# Tuning a nanobody against the repressor YcgE

The target is YcgE, a helix-turn-helix transcriptional repressor from Bacteroidota; the sequence may represent a single domain.

Target sequence: MPYKEPKIEKLFYSMGEVADMFNINASTIRYWEKHFDHLKPRKNNKGNRQFTQKDLDDLKVIYHLLKERGLTIKGAKSKLKQNKNDVVENTEIVERLQKIKSMLNEVKENL

Starting nanobody: EVQLVESGGGLVQPGRSLTLSCAASGFTVSIDAMGWYRQAPGKQRELVAAILGRRTYYADSVKGRFTISRDNAKNSIYLQMNSLRPEDTALYYCAKTRYFVPYITSEEKYAYWGQGTQVTVSS

The two are predicted to dock like this:
Amino acid sequence: MPYKEPKIEKLFYSMGEVADMFNINASTIRYWEKHFDHLKPRKNNKGNRQFTQKDLDDLKVIYHLLKERGLTIKGAKSKLKQNKNDVVENTEIVERLQKIKSMLNEVKENL
Amino acid sequence: EVQLVESGGGLVQPGRSLTLSCAASGFTVSIDAMGWYRQAPGKQRELVAAILGRRTYYADSVKGRFTISRDNAKNSIYLQMNSLRPEDTALYYCAKTRYFVPYITSEEKYAYWGQGTQVTVSS
């Protein structure tokens, strides 16, 4: 089925969309929700999950720890209890946060 | 530092096939969106194919002939180009988004670009 990208950025993503974007099963995402307390996407009235961009960012960190660094669930939980800056070893996430901070400072200084 | 290196271009006859490869280095997260763009002489750069997880996009002009694929273990993407035509002649670029964004057809989201590999389809 051809993918058609929406013109306006979505506020929420479905479980199926998230599973597709991360190339993992929905059951894996549900399993991670049970083990990682900070990953708590809201559910609609029908019980379907609604993932925000923050939920995607949280999933990216979990994916990195488990799938790229090869940590166990216990190891990933232990790593997340440490300083959050230590967990964000992905330079792309750090660069995104630094860019947002810089843009906000520029707006502030030009008011 | 993210670096993208394309390979596999060349001179081929119409109807033949090529496989382009793009190896990413300095890239620690393998799930961000990546894509293939091309630019023919005198034309604007256009998106040919893109991939984010199981999501794929193909330009109408290449659907059914080109296939994008990804090998996370090798931190690489590929473009299998079948049934090549003279109008496929272009410099082909590999591109990657700076952040994880679910919007894979928006050129402005792609921050990292390779130097390109030339594909020439000569009749």
């Amino acid at each position: 089925m051809p993918y058609k990208e929406p013109k306006i950025e979505k506020l929420f993503y479905s479980m199926g969309e998230v599973a597709d974007m991360f190339n993992i099963n929905a059951s894996t995402i549900r399993y991670w929700e049970k083990h990682f307390d900070h990953l708590k996407p809201r559910k609609n009235n029908k019980g379907n999950r609604q993932f925000t961009q923050k939920d995607l960012d949280d999933l990216k960190v979990i994916y990195h720890l488990l799938k790229e660094r090869g940590l166990t669930i216990k190891g990933a939980k232990s790593k997340l209890k440490q300083n959050k800056n230590d967990v964000v070893e992905n330079t792309e996430i750090v660069e995104r946060l630094q860019k947002i901070k810089s843009m906000l400072n520029e707006v502030k200084e030009n008011l | 530092e993210v670096q993208l290196v394309e390979s596999g271009g060349g001179l081929v006859q119409p109807g033949r096939s090529l496989t382009l490869s793009c190896a990413a280095s300095g890239f620690t997260v393998s799930i961000d969106a990546m894509g293939w763009y091309r630019q023919a002489p005198g034309k604007q750069r256009e998106l040919v194919a893109a991939i984010l997880g199981r999501r794929t996009y193909y330009a109408d002009s290449v659907k059914g002939r080109f296939t994008i694929s990804r090998d996370n273990a090798k931190n690489s993407i590929y473009l299998q180009m079948n049934s090549l035509r003279p109008e496929d002649t272009a410099l082909y670029y590999c591109a990657k988004t700076r952040y994880f964004v679910p919007y894979i057809t928006s050129e402005e989201k792609y921050a990292y670009w390779g130097q390109g590999t030339q594909v020439t389809v000569s009749s």

The site combines the target's N-terminal loop, which carries Glu5 and Glu9, with a largely helical surface around Met21, Phe22 and Lys60 and part of the C-terminal helix. Numbering is sequential along each chain and follows no antibody scheme. All structures and binding outcomes here are computed, not measured.

Each candidate mutates the running best, initially the starting nanobody. Its mutations carry forward only if it becomes the new running best.

## 1. Arg98Ser

Arg98, in the binder's CDR3, only grazes target Glu92 and Glu95. For the Arg98Ser variant, predicted affinity falls relative to the running best. No reliable bound structure emerges. The light contacts explain little, though arginine may attract these glutamates at a distance.

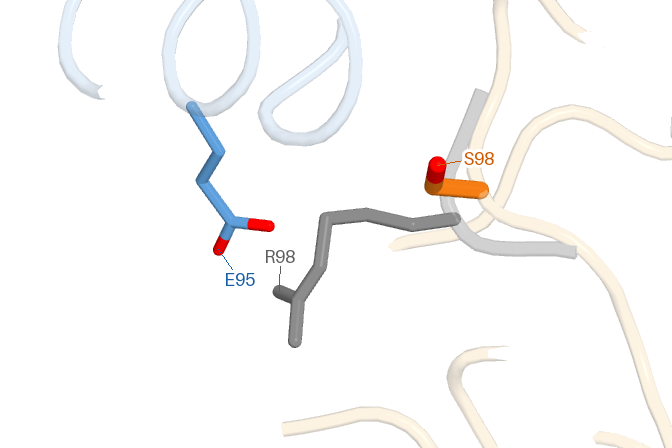
Arg98Ser overlaid on the earlier pose, with the old side chain gray, the new one orange and target Glu95 blue. Throughout, dashed lines are the polar contacts of just the one model drawn; some don't hold up in repeat predictions, and the text doesn't count them.

## 2. Ile104Gly

Ile104 in CDR3 hydrogen-bonds through its backbone to target Glu5. In the prediction, Ile104Gly seems to hurt binding badly, and the binder's placement becomes uncertain. Glycine could make the same backbone bond, so the cost may lie in a floppier loop or lost side-chain bulk.

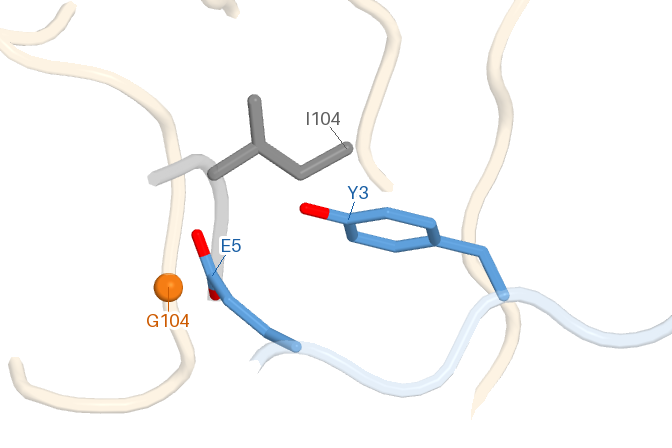
Ile104Gly overlaid on the earlier pose, beside target Tyr3 and Glu5.

## 3. Tyr99Asp

Tyr99 in CDR3 rests against target Glu95, Arg96 and Lys99. Judged against the running best, the Tyr99Asp variant's modelled hold is neither firmer nor looser. Aspartate merely brushes target Lys60, suggesting that the ring's packing on the C-terminal helix is dispensable. Tyr99 stays.

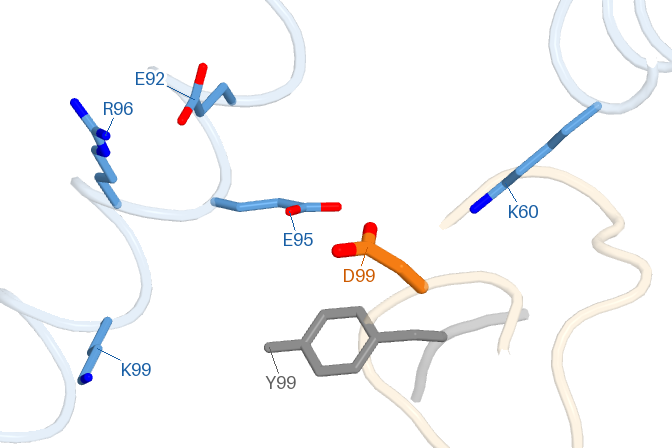
Tyr99Asp with target Lys60, Glu95, Arg96 and Lys99.

## 4. Phe27Val, Asp32Phe and Lys109Glu

In CDR1, Phe27 grazes target Glu92, while Asp32 sits near that like charge and forms a salt bridge with target Lys60. In CDR3, Lys109 pairs with target Glu9. With all three mutated, predicted affinity falls sharply, and no dependable pose remains. Removing the bridges and placing an acid near Glu9 are plausible causes, but their effects cannot be separated.

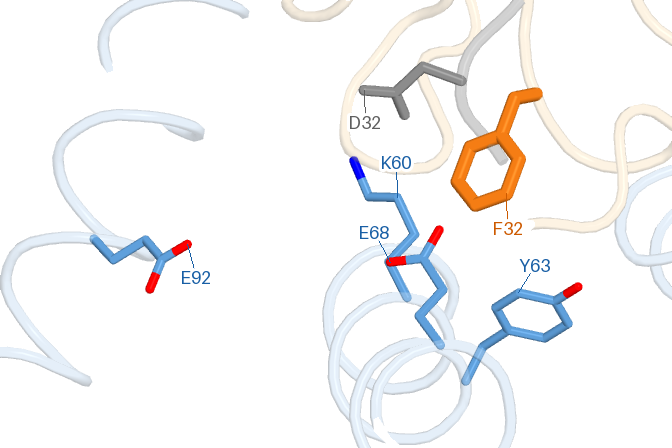
Asp32Phe with target Lys60, Tyr63, Glu68 and Glu92.

## 5. Ser106Arg

Ser106 in CDR3 makes only glancing contact with target Glu5. Ser106Arg seems to help predicted binding, and this candidate becomes the running best. Arginine forms salt bridges with target Glu5 and Glu9 and hydrogen-bonds to the backbone of Pro6 and Lys7. A long, positive side chain probably suits this loop because it reaches both the carboxylates and the exposed carbonyls.

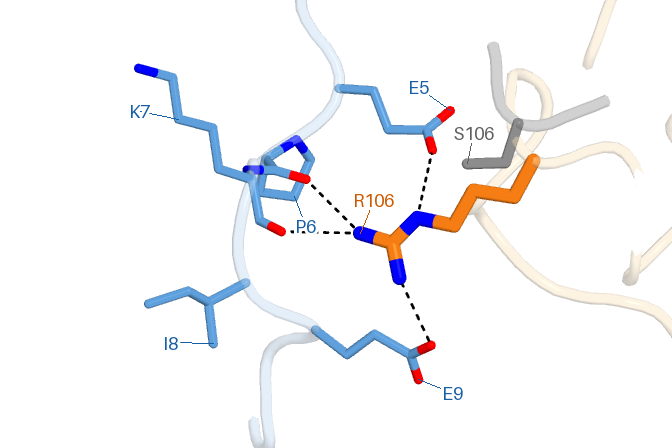
Ser106Arg beside the target loop from Glu5 to Glu9.

## 6. Tyr103Asn, Ile104Leu and Thr105His

In CDR3, Tyr103 lies against target Glu5, Glu9 and Tyr13, hydrogen-bonding to Tyr13 and the Lys10 backbone. Binder Ile104 touches target Tyr3, and both it and Thr105 hydrogen-bond to target Glu5. Judged against the running best, this variant's computed hold is looser.

Asn103 only skims the target loop, Leu104 has no lasting contact, and His105 leans on target Lys7. Binder Arg106 also loses its bridge to Glu5, so the combination probably disturbs how the two loops align.

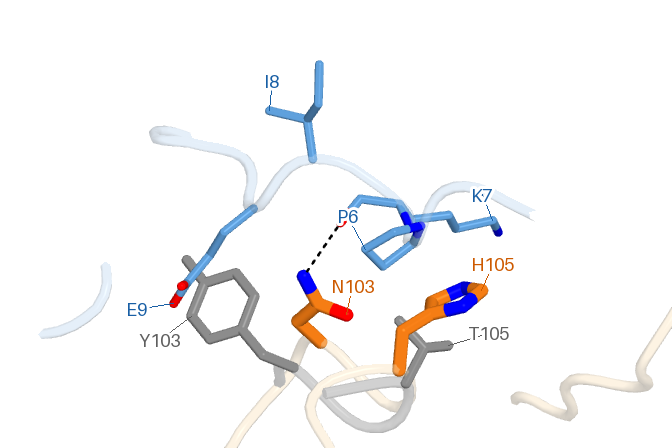
Tyr103Asn and Thr105His near target Pro6 to Glu9, with the old binder overlaid on the new pose.

## 7. Arg106Phe

Binder Arg106 engages target Glu5, Glu9 and the backbone between them. For the Arg106Phe variant, expected affinity falls steeply, and the complex has no trustworthy arrangement. Phenylalanine offers neither charge nor side-chain hydrogen bonds. Since serine is tolerated here, the bulky nonpolar ring may carry a further penalty.

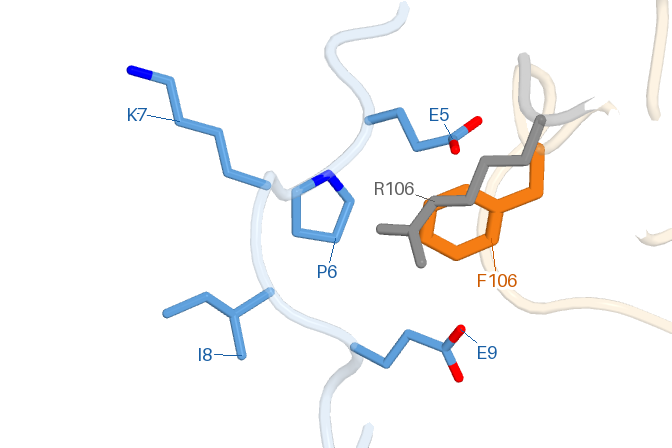
Arg106Phe overlaid on the earlier pose, along target Glu5 to Glu9.

## 8. Pro102Gly

Pro102 in CDR3 nestles against target Tyr13 and Met21, and its backbone hydrogen-bonds to target Tyr3. As modelled, Pro102Gly seems to hurt binding greatly, leaving no clear docking position. Proline's ring supplies nonpolar surface and restricts the backbone, and glycine likely forfeits both benefits.

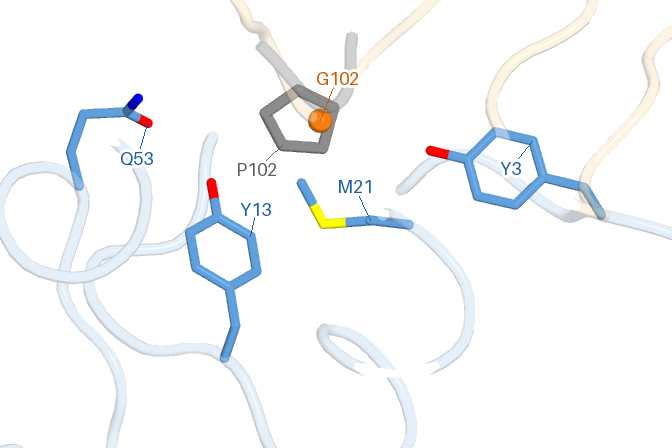
Pro102Gly overlaid on the earlier pose, with target Tyr3, Tyr13, Met21 and Gln53.

## 9. Arg55Lys, Ile104Tyr and Arg106Gln

Arg55 in CDR2 touches target Tyr3 and pairs with target Asp20. In CDR3, Ile104 contacts target Tyr3 and Glu5, while Arg106 bridges to Glu5 and Glu9. Compared with the running best, the variant's predicted hold is far looser, and its contacts cannot be assigned reliably. Losing the charge at 106 may contribute, but no mutation is isolated.

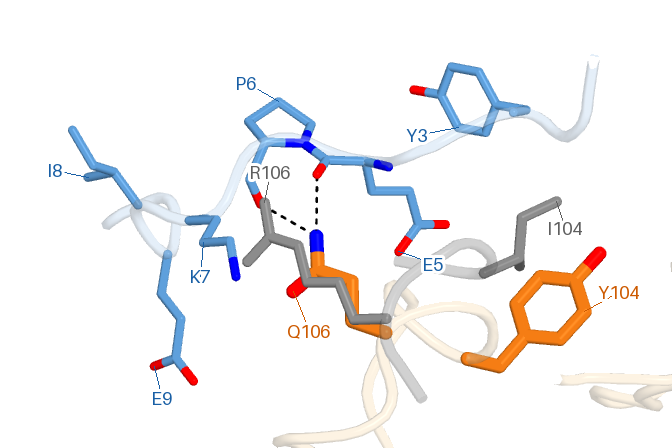
Arg106Gln and Ile104Tyr with target Tyr3 and Glu5 to Glu9.

## 10. Phe100Gly

Phe100 in CDR3 sits against target Met21, Phe22 and Lys60, with a backbone hydrogen bond to target Gln53. For the Phe100Gly variant, computed affinity falls a long way, and no convincing pose is found. Removing the side chain probably leaves this largely hydrophobic patch unfilled.

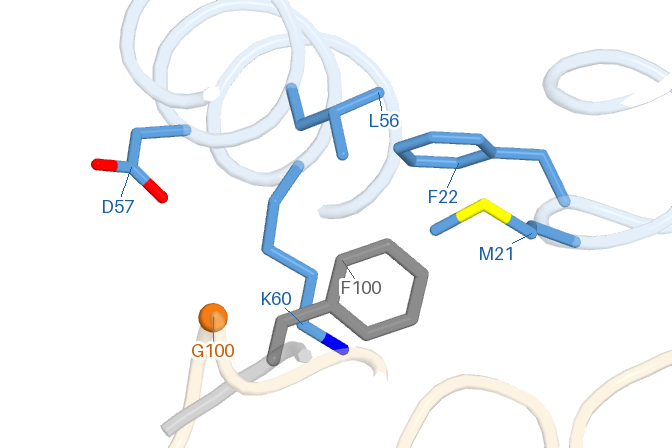
Phe100Gly overlaid on the earlier pose, with target Met21, Phe22, Leu56 and Lys60.

## 11. Thr56Tyr

Thr56 in CDR2 lightly brushes target Met1 and Tyr3. Thr56Tyr seems binding-neutral in the prediction and is not kept. Tyrosine lies against target Met1 and Pro2 and makes backbone hydrogen bonds with Met1 and Tyr3, while binder Pro102 loses its bond to Tyr3. Contacts with a chain end may be worth little because that end is likely mobile.

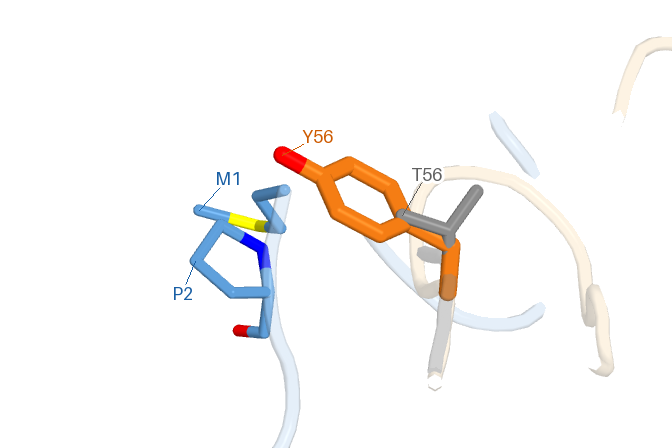
Thr56Tyr near target Met1 and Pro2, with the old binder overlaid on the new pose.

## 12. Ile31Leu, Leu52Asp and Arg54Gly

Ile31 in CDR1 touches target Phe22, Lys60 and Tyr63. In CDR2, Leu52 covers target Met21, while Arg54 bonds with target Asp20, Asn23 and Ile24. Against the running best, this variant's modelled hold is much looser, with no well-defined complex. A charge beside Met21 and the loss of arginine's polar network could both be costly, though their shares are unknown.

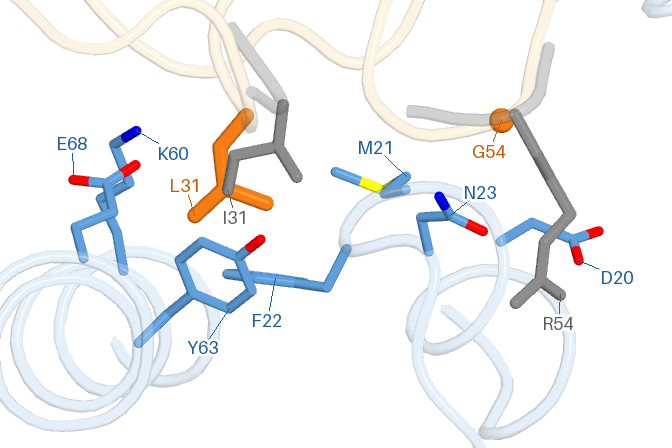
Ile31Leu and Arg54Gly overlaid on the earlier pose, with target Asp20 to Asn23, Lys60 and Tyr63.

## 13. Val29Ser, Thr56Ile and Phe100Leu

Val29 in CDR1 has no persistent target contact, binder Thr56 grazes the target's N-terminus, and binder Phe100 meets target Met21, Phe22 and Lys60. For this variant, predicted affinity rises, and all three mutations enter the running best.

Ser29 brushes target Lys60 and Glu68, and Ile56 makes no stable contact. Leu100 keeps target Phe22 and the backbone bond to Gln53, while binder Ser30 gains a backbone bond to target Glu68. Leucine may fit the patch more comfortably, but this candidate alone cannot assign credit.

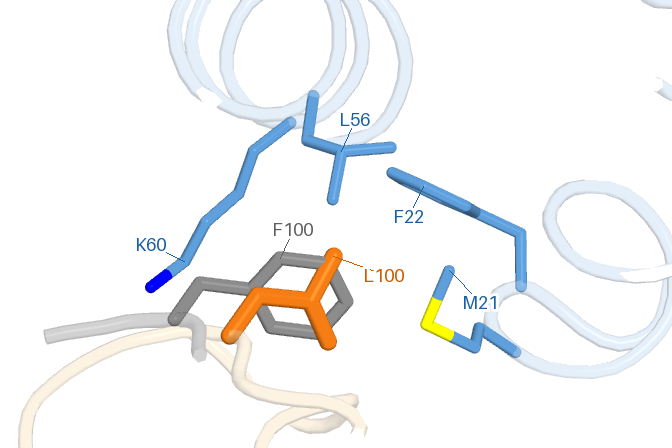
Phe100Leu with target Met21, Phe22, Leu56 and Lys60.

## 14. Arg98Lys, Pro102Gly and Arg106Ser

In CDR3, Arg98 now grazes target Lys60, Pro102 rests on target Tyr13 and Met21, and Arg106 bonds with target Pro6 and Glu9. Together, the mutations seem to hurt computed binding.

Lys98 still grazes Lys60, Gly102 retains only faint contacts, and Ser106 disengages. The last two changes are the likely causes, given their individual comparisons. The contacts do not explain why the loss is milder than for Pro102Gly alone.

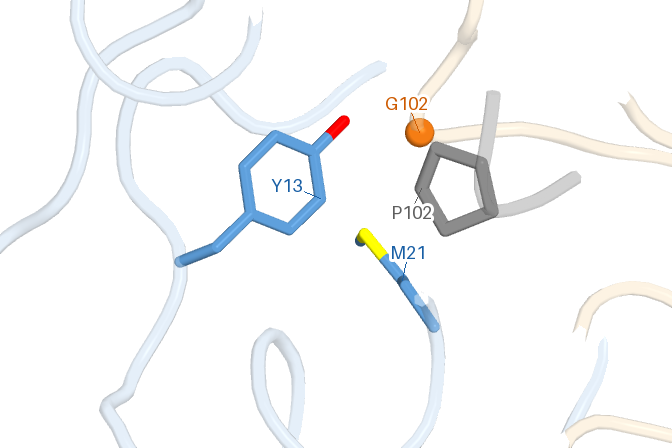
Pro102Gly with target Tyr13 and Met21.

## 15. Arg54Ser

Binder Arg54 forms a salt bridge with target Asp20 and hydrogen-bonds to Asn23 and the backbone of Ala19, Asp20 and Ile24. Judged against the running best, the Arg54Ser variant's expected hold is looser. Only the backbone-to-backbone bond with Asp20 survives, suggesting that this helix end rewards arginine's reach and charge.

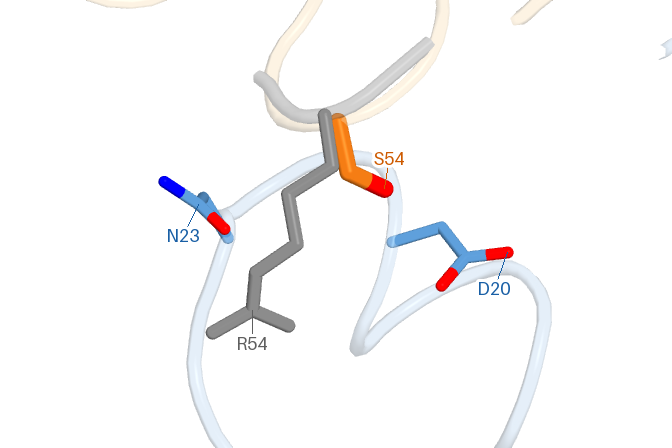
Arg54Ser near target Asp20 and Asn23, with the old binder overlaid on the new pose.

## 16. Ser29Asp

Binder Ser29 just reaches target Lys60 and Glu68. For the Ser29Asp variant, predicted affinity stays level, so serine remains. Aspartate brings a like charge near Glu68, while binder Pro102 regains its backbone bond to target Tyr3. These effects may cancel, or this peripheral position may simply matter little.

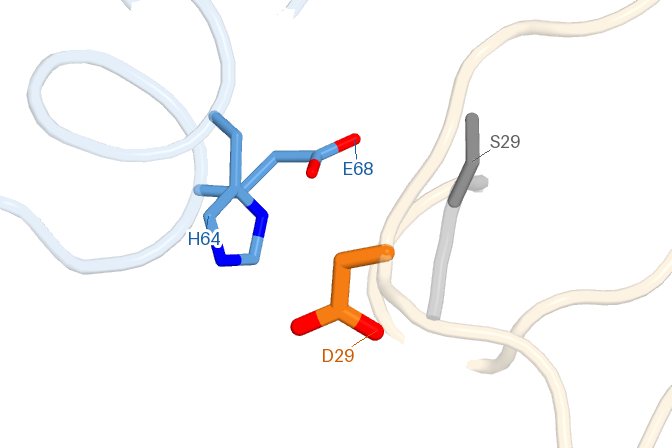
Ser29Asp near target His64 and Glu68, with the old binder overlaid on the new pose.

## 17. Tyr103Arg

Binder Tyr103 lies on target Glu5 and Glu9 and hydrogen-bonds to the Lys10 backbone. Tyr103Arg seems to help modelled binding greatly, and it joins the running best.

Arginine stretches along target Glu5, Pro6, Ile8 and Glu9, forms a salt bridge with Glu9, and hydrogen-bonds to the backbone of Pro6 and Lys7. Binder Lys109 gives up its bridge to Glu9, and binder Arg106 its bond to Pro6. Position 103 may be the better place from which to combine packing, charge and hydrogen bonding.

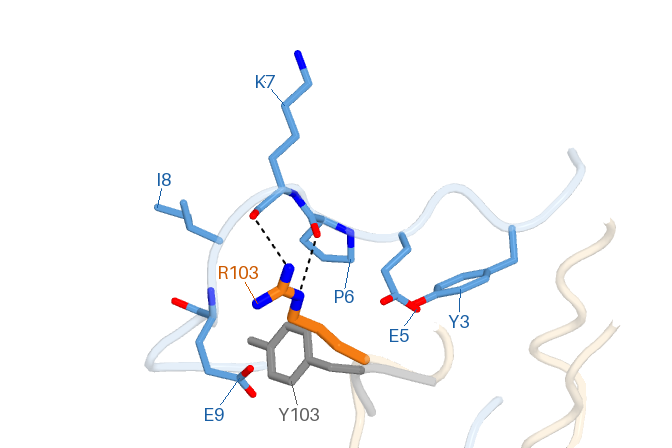
Tyr103Arg with target Tyr3 and Glu5 to Glu9.

## 18. Leu100Phe

Binder Leu100 contacts target Phe22 and Leu56, and its backbone bonds to target Gln53. Set against the running best, the Leu100Phe variant's predicted hold is far looser.

The ring adds contact with target Met21 and Lys60, yet the Gln53 bond disappears, as does the bond from binder Pro102 to target Tyr3. Phenylalanine allows both bonds in an earlier design, so its bulk may be especially awkward in the loop as now arranged. Touching more of the target need not help.

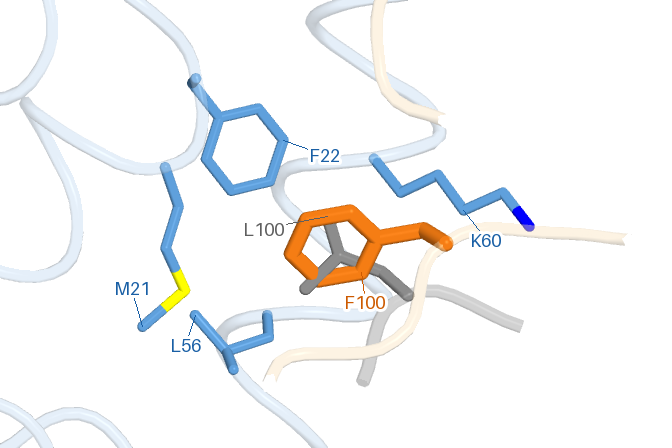
Leu100Phe with target Met21, Phe22, Leu56 and Lys60.

## 19. Arg103Phe

Binder Arg103 runs along the target loop, bonding to Glu9 and the backbone of Pro6 and Lys7. For the Arg103Phe variant, computed affinity falls, so arginine stays. Phenylalanine covers the same stretch and also reaches target Lys10 and Tyr13, but makes none of those polar bonds. Since tyrosine also trails arginine, charge and hydrogen bonding probably matter more here than aromatic packing.

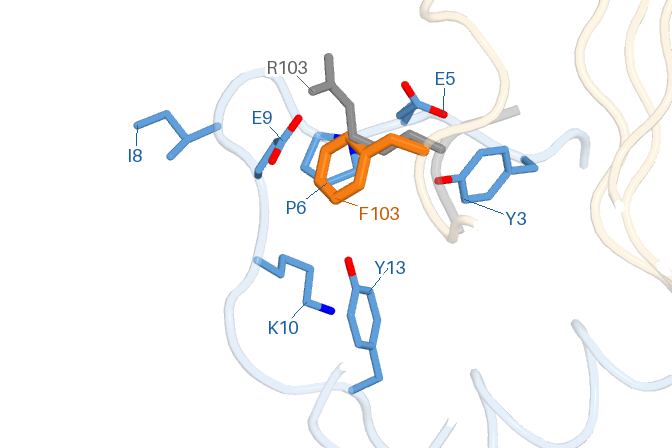
Arg103Phe with target Glu5, Pro6, Ile8, Glu9, Lys10 and Tyr13.

## The final design

The overall best is candidate 17, which carries Val29Ser, Thr56Ile, Phe100Leu, Tyr103Arg and Ser106Arg. It is predicted to bind far better than the starting nanobody, and its interface is modelled with confidence.

Final sequence: EVQLVESGGGLVQPGRSLTLSCAASGFTSSIDAMGWYRQAPGKQRELVAAILGRRIYYADSVKGRFTISRDNAKNSIYLQMNSLRPEDTALYYCAKTRYLVPRITREEKYAYWGQGTQVTVSS

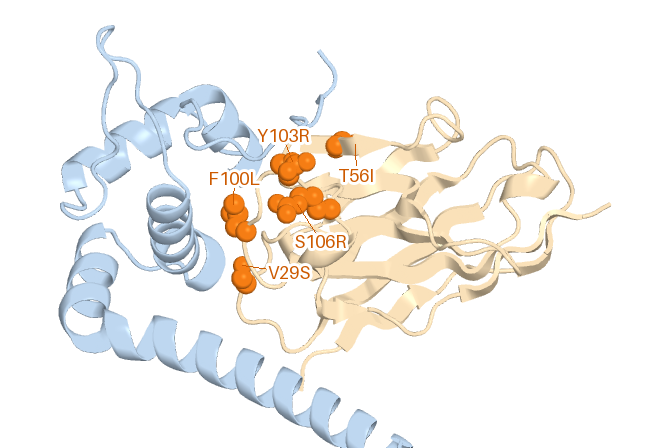
The final complex, with the target pale blue, the binder pale orange and side chains that differ from the start as orange spheres.

## What this target wants from a binder

Along the target's N-terminal loop, the predictions favor arginine at binder positions 103 and 106, where it can pair with target Glu9 and reach backbone carbonyls. They also favor keeping binder Pro102 and Ile104, which probably shape CDR3 so that Ile104 and Thr105 can hydrogen-bond to target Glu5.

On the helical surface, they favor a medium-sized hydrophobic residue, leucine, at binder position 100 against target Phe22 and Leu56, and arginine at binder position 54 against target Asp20 and Asn23. Binder Ile31 and Leu52 add nonpolar packing, and Asp32 pairs with target Lys60, although these three are tested only in combinations. Arginine is preferred to serine at binder position 98, while positions 29, 56 and 99 tolerate the changes tried.

The predictions disfavor glycine at binder positions 100, 102 and 104, phenylalanine at 100, 103 and 106, and trading the salt-bridging arginines at 54, 103 and 106 for the neutral side chains tested.